Target sequence, a YCII-related domain from Acetobacteraceae: MPQYVVIAWDGTDAGAPARRLAARPAHLDNVAPMVEAGRLKIGGAIVDEAGGMIGSVCILDVASREELDHWLATDPYVTGKVWQKIEVHPMRIAVQARHG

Starting design, a 70-residue minibinder: SFAEAVAEVDRLFELVQRTGDPEARLRAERALRGFYREQYEALRDSPDPEDREIAEAFRRVAEKYDGVPN

Structure prediction before any mutation:
């Protein structure tokens, strides 16, 4: 299965943190099946120095780039205007923390 | 700060999903409901229409917990 890294950035306006907070429950509901299916390998927030969330990183196994694009376009962080700049790059996971 | 509030909400969602203790789950659900209702109330009457849209989204989140006993 192709692997992609998604690097997404929140808006920088004053309303951006509130939009993330409002969309977050739906976003978590949308990602949970992907995690259970083993398709979302890593998901996390990018944080600033104060610990505030300013973006996201996702590493995914999906069937195609087209499938990934569709999933992104329907994600509550996109439809709720949380993520305002999205980068997608093909990648290959080389090392995983399996032995601690 | 609002960033701290987001981190606390994350902790509460994790607790709701992960805990095997029904009382702990209920307490977390009540806290989420109260928090999202407070966010709704803070923005519901804002003169900025984008704020009012965000407020409605907060209200809908809180409504997911309307069936949770007080």
């Amino acid at each position: 299965m192709p692997q992609y890294v998604v690097i997404a950035w929140d808006g920088t306006d004053a309303g951006a943190p509130a939009r993330r907070l409002a969309a977050r429950p739906a976003h978590l509901d949308n990602v949970a099946p992907m995690v259970e299916a083993g398709r979302l390998k890593i998901g996390g927030a990018i944080v600033d120095e104060a610990g505030g969330m300013i973006g996201s990183v996702c590493i995914l196994d999906v069937a195609s780039r087209e499938e990934l694009d569709h999933w992104l376009a329907t994600d509550p962080y996109v439809t709720g205007k949380v993520w305002q700049k999205i980068e997608v790059h093909p990648m290959r996971i080389a090392v995983q923390a399996r032995h601690g | 700060s609002f960033a701290e509030a987001v981190a606390e909400v994350d902790r509460l969602f994790e607790l709701v999903q992960r805990t095997g203790d029904p009382e702990a789950r209920l307490r977390a659900e009540r806290a989420l409901r109260g928090f999202y209702r407070e966010q709704y109330e803070a923005l519901r009457d804002s003169p900025d229409p984008e704020d009012r849209e965000i407020a409605e989204a907060f209200r809908r989140v809180a409504e997911k917990y309307d069936g949770v006993p007080n």

The site centres on a helical stretch of the target, from Pro17 to Asp29, and a nearby loop carrying Met53. Three binder helices meet it. Nothing here is measured: all structures and effects on binding are computed. Each step mutates the working design, the best binder so far, and is compared with it.

## Step 1: Phe2 and Asp10

In binder helix 1, Phe2 rests on target Pro17 and Leu21, and Asp10 forms a salt bridge with target Arg24. What happens if we change phenylalanine 2 to glycine and aspartate 10 to arginine?

Result: Predicted binding gets much weaker, with no reliable placement of the binder. Losing the ring or confronting target Arg24 with a like charge could each explain it.

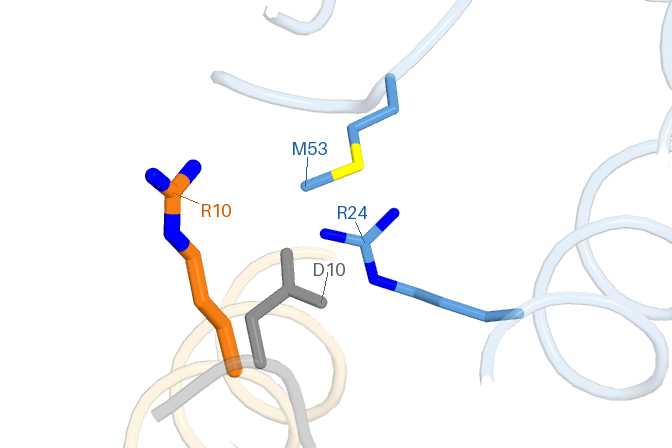
Aspartate 10 to arginine on the earlier pose near target Arg24 and Met53, with the old side chain gray, the new orange and the target blue. In every panel, a dashed line is a polar contact in that particular model; the text goes by what most predictions agree on, which may be fewer bonds.

## Step 2: Phe35

Binder Phe35, in helix 2, touches target Leu21. Does changing phenylalanine 35 to tyrosine improve binding?

Result: No, predicted binding declines, and the pose is uncertain. A polar hydroxyl may suit this nonpolar contact poorly.

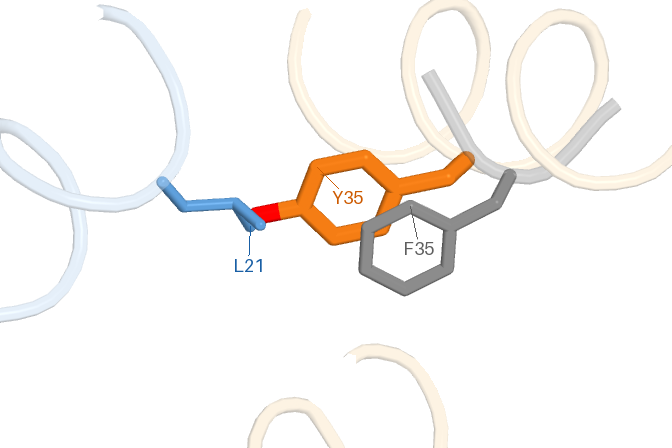
Phenylalanine 35 to tyrosine on the earlier pose, beside target Leu21.

## Step 3: Gln39

Binder Gln39, in helix 2, grazes target Leu21. Is glutamine 39 to glutamate beneficial, detrimental or neutral?

Result: Detrimental in the prediction, which yields no dependable complex. A charge beside leucine may be costly to shield from water.

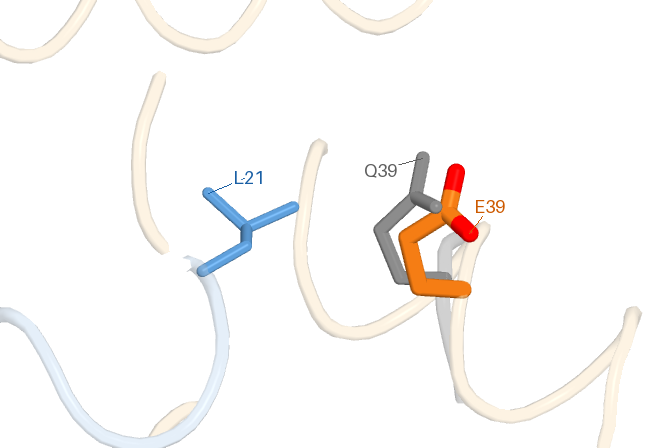
Glutamine 39 to glutamate on the earlier pose, beside target Leu21.

## Step 4: Gln17 and Glu50

Neither binder Gln17 (helix 1) nor Glu50 (helix 3) consistently touches the target. Is binding better after changing glutamine 17 to arginine and glutamate 50 to aspartate?

Result: Yes, predicted binding is far better, and both mutations join the working design. Arg17 brushes target Leu28, Asp29 and Ala32, while Asp50 makes no lasting contact. Binder Val6 gains contact with target Arg24, and binder Phe13 with target Asp29. A positive charge near Asp29 plausibly helps, but neither mutation is tested alone.

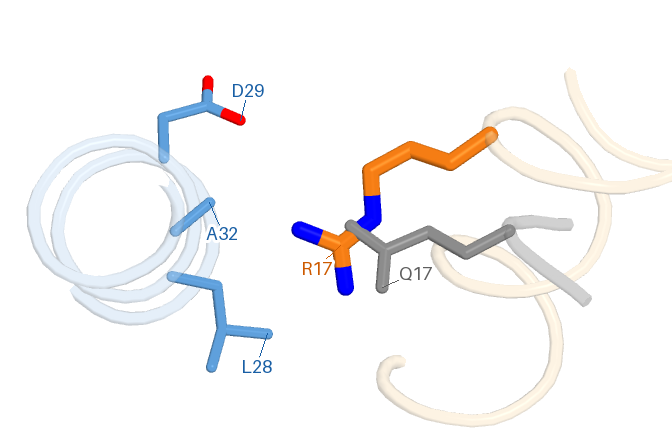
Glutamine 17 to arginine, with target Leu28, Asp29 and Ala32.

## Step 5: Ile54 and Phe58

In binder helix 3, Ile54 meets target Ala18 and Arg19, and Phe58 covers target Ala18, Leu21 and Ala22. Does changing isoleucine 54 to phenylalanine and phenylalanine 58 to tryptophan tighten the grip?

Result: Seemingly not; the predicted grip loosens greatly, and no clear pose emerges. Either larger side chain may crowd the target helix.

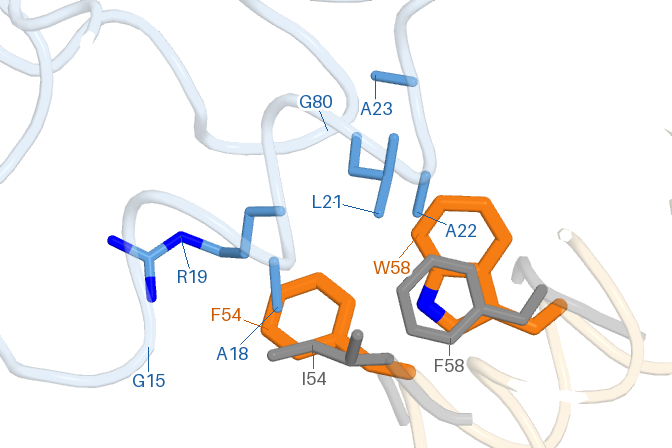
Isoleucine 54 to phenylalanine and phenylalanine 58 to tryptophan on the earlier pose, near target Ala18, Arg19, Leu21 and Ala22.

## Step 6: Phe58

Binder Phe58 still lies across target Ala18, Leu21 and Ala22. What happens with phenylalanine 58 to valine?

Result: Computed binding gets much weaker, and the binder's position is unresolved. Valine is probably too short to span this patch.

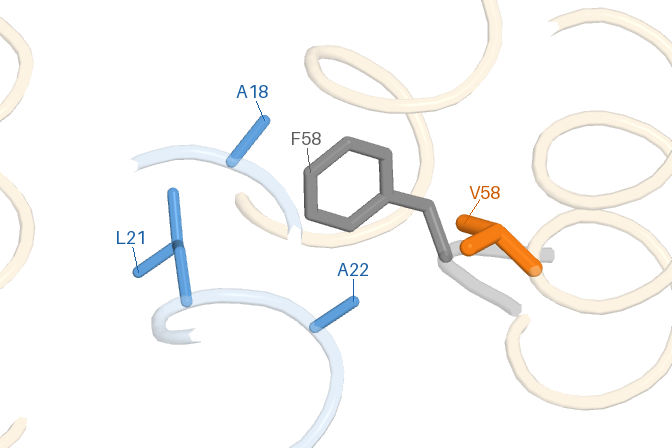
Phenylalanine 58 to valine on the earlier pose, with target Ala18, Leu21 and Ala22.

## Step 7: Tyr36

Binder Tyr36, in helix 2, hydrogen-bonds to the backbone of target Leu21 and leans on target Pro25. Does tyrosine 36 to phenylalanine improve binding?

Result: No, predicted binding declines sharply, without a trustworthy pose. Only the hydroxyl is removed, which suggests that its hydrogen bond matters.

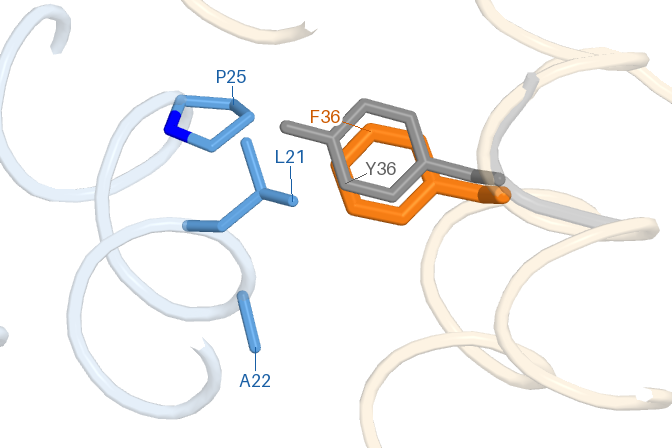
Tyrosine 36 to phenylalanine on the earlier pose, with target Leu21, Ala22 and Pro25.

## Step 8: Tyr36

The working design retains Tyr36 against target Leu21 and Pro25. Which label fits tyrosine 36 to isoleucine: beneficial, detrimental or neutral?

Result: Strongly detrimental, as modelled, with the arrangement left in doubt. A branched hydrocarbon apparently cannot replace the ring and its hydroxyl.

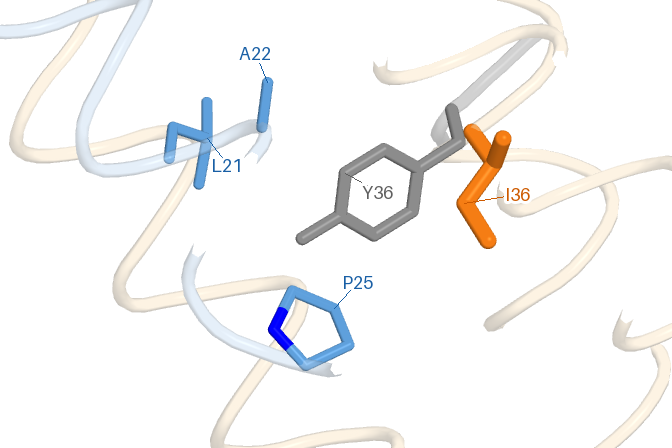
Tyrosine 36 to isoleucine on the earlier pose, with target Leu21, Ala22 and Pro25.

## Step 9: Tyr36

Binder Tyr36 reaches the target's Leu21 backbone through a hydroxyl, a group threonine also carries. Is binding better after tyrosine 36 to threonine?

Result: No, it is predicted to be far worse, with no convincing pose. Threonine likely holds its hydroxyl too close to the binder helix to make the same bond.

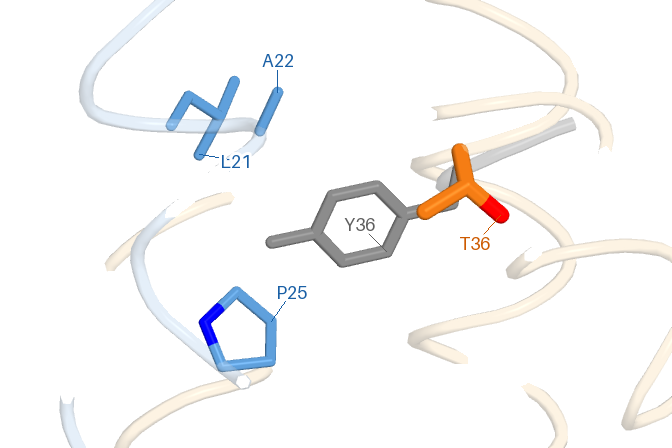
Tyrosine 36 to threonine on the earlier pose, with target Leu21, Ala22 and Pro25.

## Step 10: Ala5

Binder Ala5, in helix 1, sits against target Leu21. Does alanine 5 to valine give a tighter hold?

Result: Seemingly not; the predicted hold is much looser, and the placement unreliable. There may be no room for two more methyl groups, and valine also favors helices less.

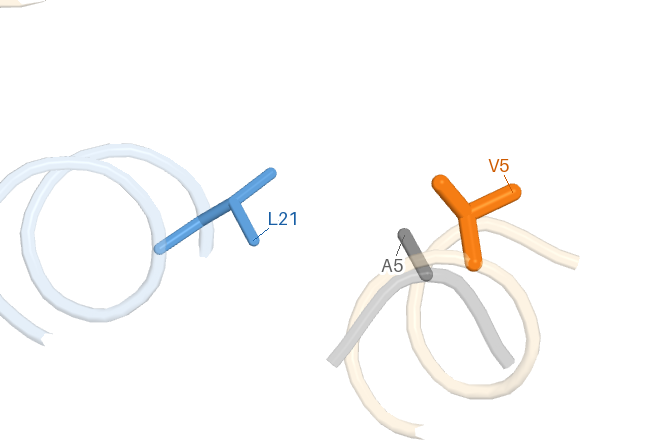
Alanine 5 to valine on the earlier pose, beside target Leu21.

## Step 11: Phe2

Binder Phe2 now touches target Pro17, Ala18 and Leu21. What happens with phenylalanine 2 to tyrosine?

Result: Predicted binding improves, and the mutation is kept. Tyr2 contacts target Pro17, Leu21, Gly52 and Met53, and hydrogen-bonds to the Met53 backbone, probably fastening helix 1 to the loop. Binder Ala3 gains target Gly51 and binder Val6 gains target Leu21, while binder Phe13 loses target Asp29.

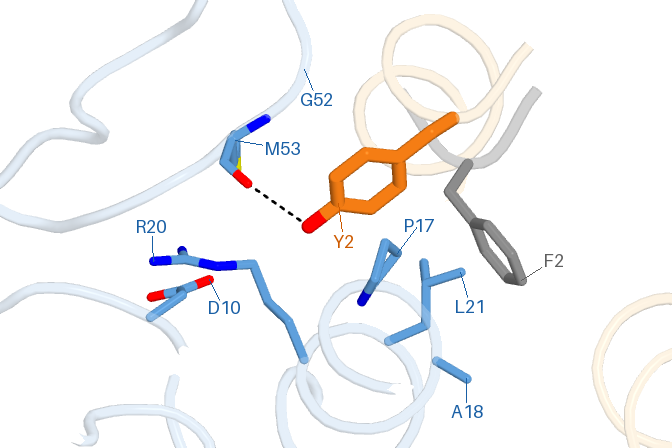
Phenylalanine 2 to tyrosine, with target residues including Pro17, Leu21, Gly52 and Met53.

## Step 12: Phe35 and Val61

Binder Phe35 meets target Leu21, and binder Val61, in helix 3, meets target Pro25. Do phenylalanine 35 to methionine and valine 61 to arginine together improve binding?

Result: No, computed binding falls steeply, and the complex is poorly defined. The lost ring, the bulky charge at a nonpolar contact, or both could be responsible.

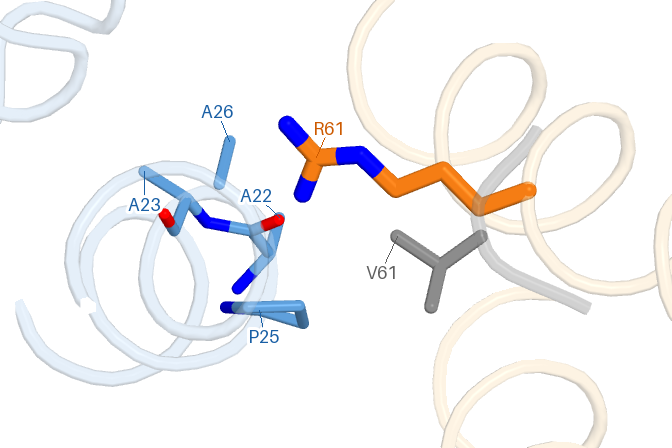
Valine 61 to arginine on the earlier pose, with target Ala22, Ala23, Pro25 and Ala26.

## Step 13: Ala3 and Asp10

In binder helix 1, Ala3 touches target Gly51, and Asp10 pairs with target Arg24. Is combining alanine 3 to tyrosine with aspartate 10 to methionine beneficial, detrimental or neutral?

Result: Highly detrimental in the prediction, with no pose to rely on. Methionine cannot form the salt bridge, and tyrosine may crowd the loop; their effects cannot be separated here.

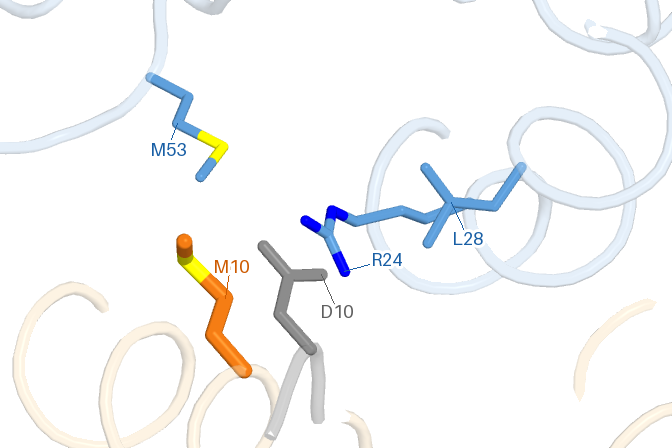
Aspartate 10 to methionine, with target Arg24, Leu28 and Met53.

## Step 14: Phe13

Binder Phe13, in helix 1, now rests on target Pro25. Is binding better after phenylalanine 13 to methionine?

Result: Yes, predicted binding is better, and Met13 enters the working design. It touches both Pro25 and Leu28 of the target, perhaps because a flexible chain follows this surface better than a rigid ring.

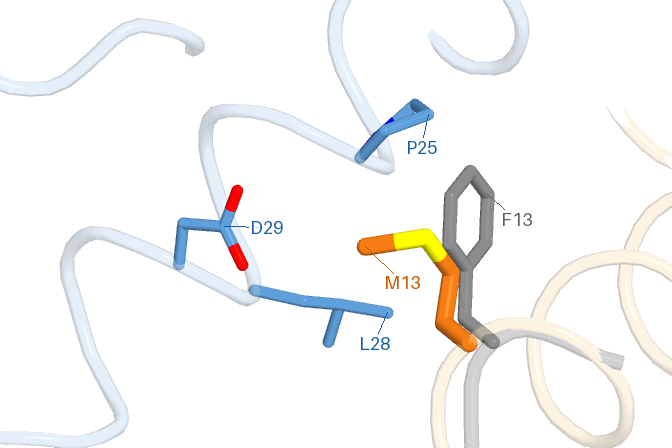
Phenylalanine 13 to methionine, with target Pro25, Leu28 and Asp29.

## Step 15: Glu53

Binder Glu53, in helix 3, just reaches target Lys81. Does glutamate 53 to phenylalanine tighten the grip?

Result: Seemingly not; the modelled grip loosens. Phe53 finds no consistent partner, and binder Val61 trades target Pro25 for Ala22. Losing an attraction to the lysine may contribute.

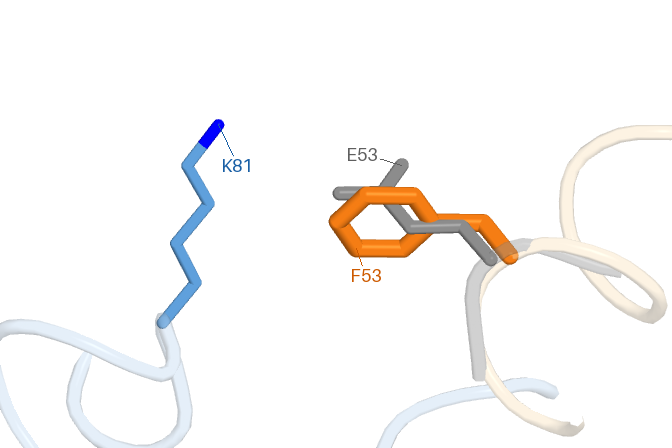
Glutamate 53 to phenylalanine, with target Lys81.

## Step 16: Tyr2

Binder Tyr2 bridges target Pro17 and Leu21 to the loop at Gly52 and Met53. What happens with tyrosine 2 to aspartate?

Result: Predicted binding gets much weaker. Asp2 keeps none of those contacts, and the binder shifts, parting its Ala3, Val6 and Val61 from target Gly51, Leu21 and Pro25, respectively. Aspartate seems too short and polar to replace the ring.

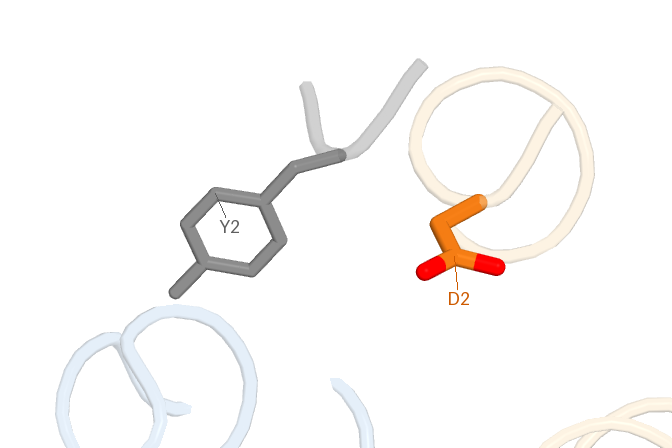
Tyrosine 2 to aspartate, with the old binder laid onto the new pose and no target residue near enough to draw.

## Step 17: Met13

Binder Met13 lies against target Pro25 and Leu28. Does methionine 13 to glycine improve binding?

Result: No, predicted binding declines. Gly13 loses both contacts, although binder Glu53 gains a salt bridge with target Lys81. Lost packing and a more flexible helix are likely causes.

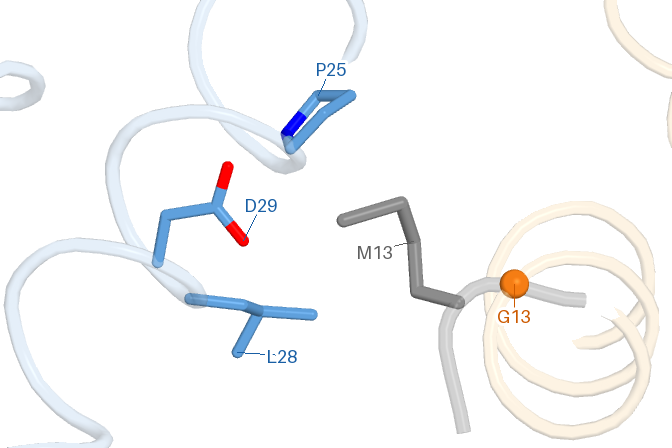
Methionine 13 to glycine, with target Pro25, Leu28 and Asp29.

## What the predictions favor

The best design carries glutamine 17 to arginine, glutamate 50 to aspartate, phenylalanine 2 to tyrosine and phenylalanine 13 to methionine. It is predicted to bind far better than the start, with a confidently modelled interface in which binder Arg17 forms a salt bridge with target Glu36.

Final sequence: SYAEAVAEVDRLMELVRRTGDPEARLRAERALRGFYREQYEALRDSPDPDDREIAEAFRRVAEKYDGVPN

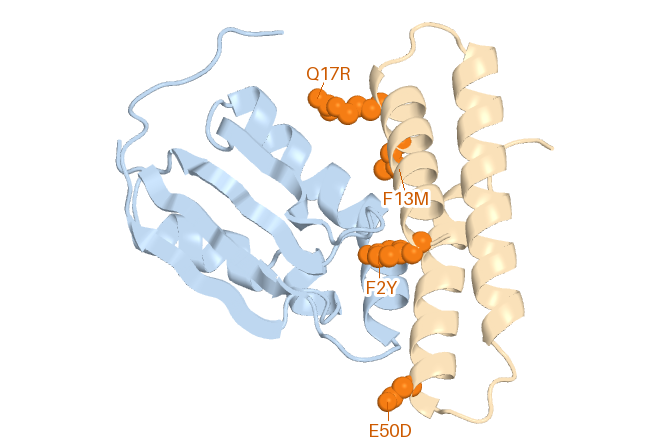
The final complex, with the target pale blue, the binder pale orange and the mutated side chains as orange spheres.

The predictions favor a close nonpolar fit around target Leu21, built from binder Tyr2, Ala5, Val6, Phe35, Tyr36 and Phe58. Tyrosine beats phenylalanine at binder positions 2 and 36, where it hydrogen-bonds to the target backbone, but not at 35. Binder Ile54 extends the packing over target Ala18, while binder Met13 and Val61 cover target Pro25. Around this core, the favored design sets opposite charges together: binder Asp10, Arg17 and, more loosely, Glu53 face target Arg24, Glu36 and Lys81.

The predictions argue against enlarging binder Ala5, placing small residues at 2, 13 or 58, replacing Tyr36, or introducing glutamate at 39 or phenylalanine at 53. Extra bulk at 3, 54, 58 or 61 and the loss of Asp10 also look unfavorable, though that evidence comes only from paired mutations.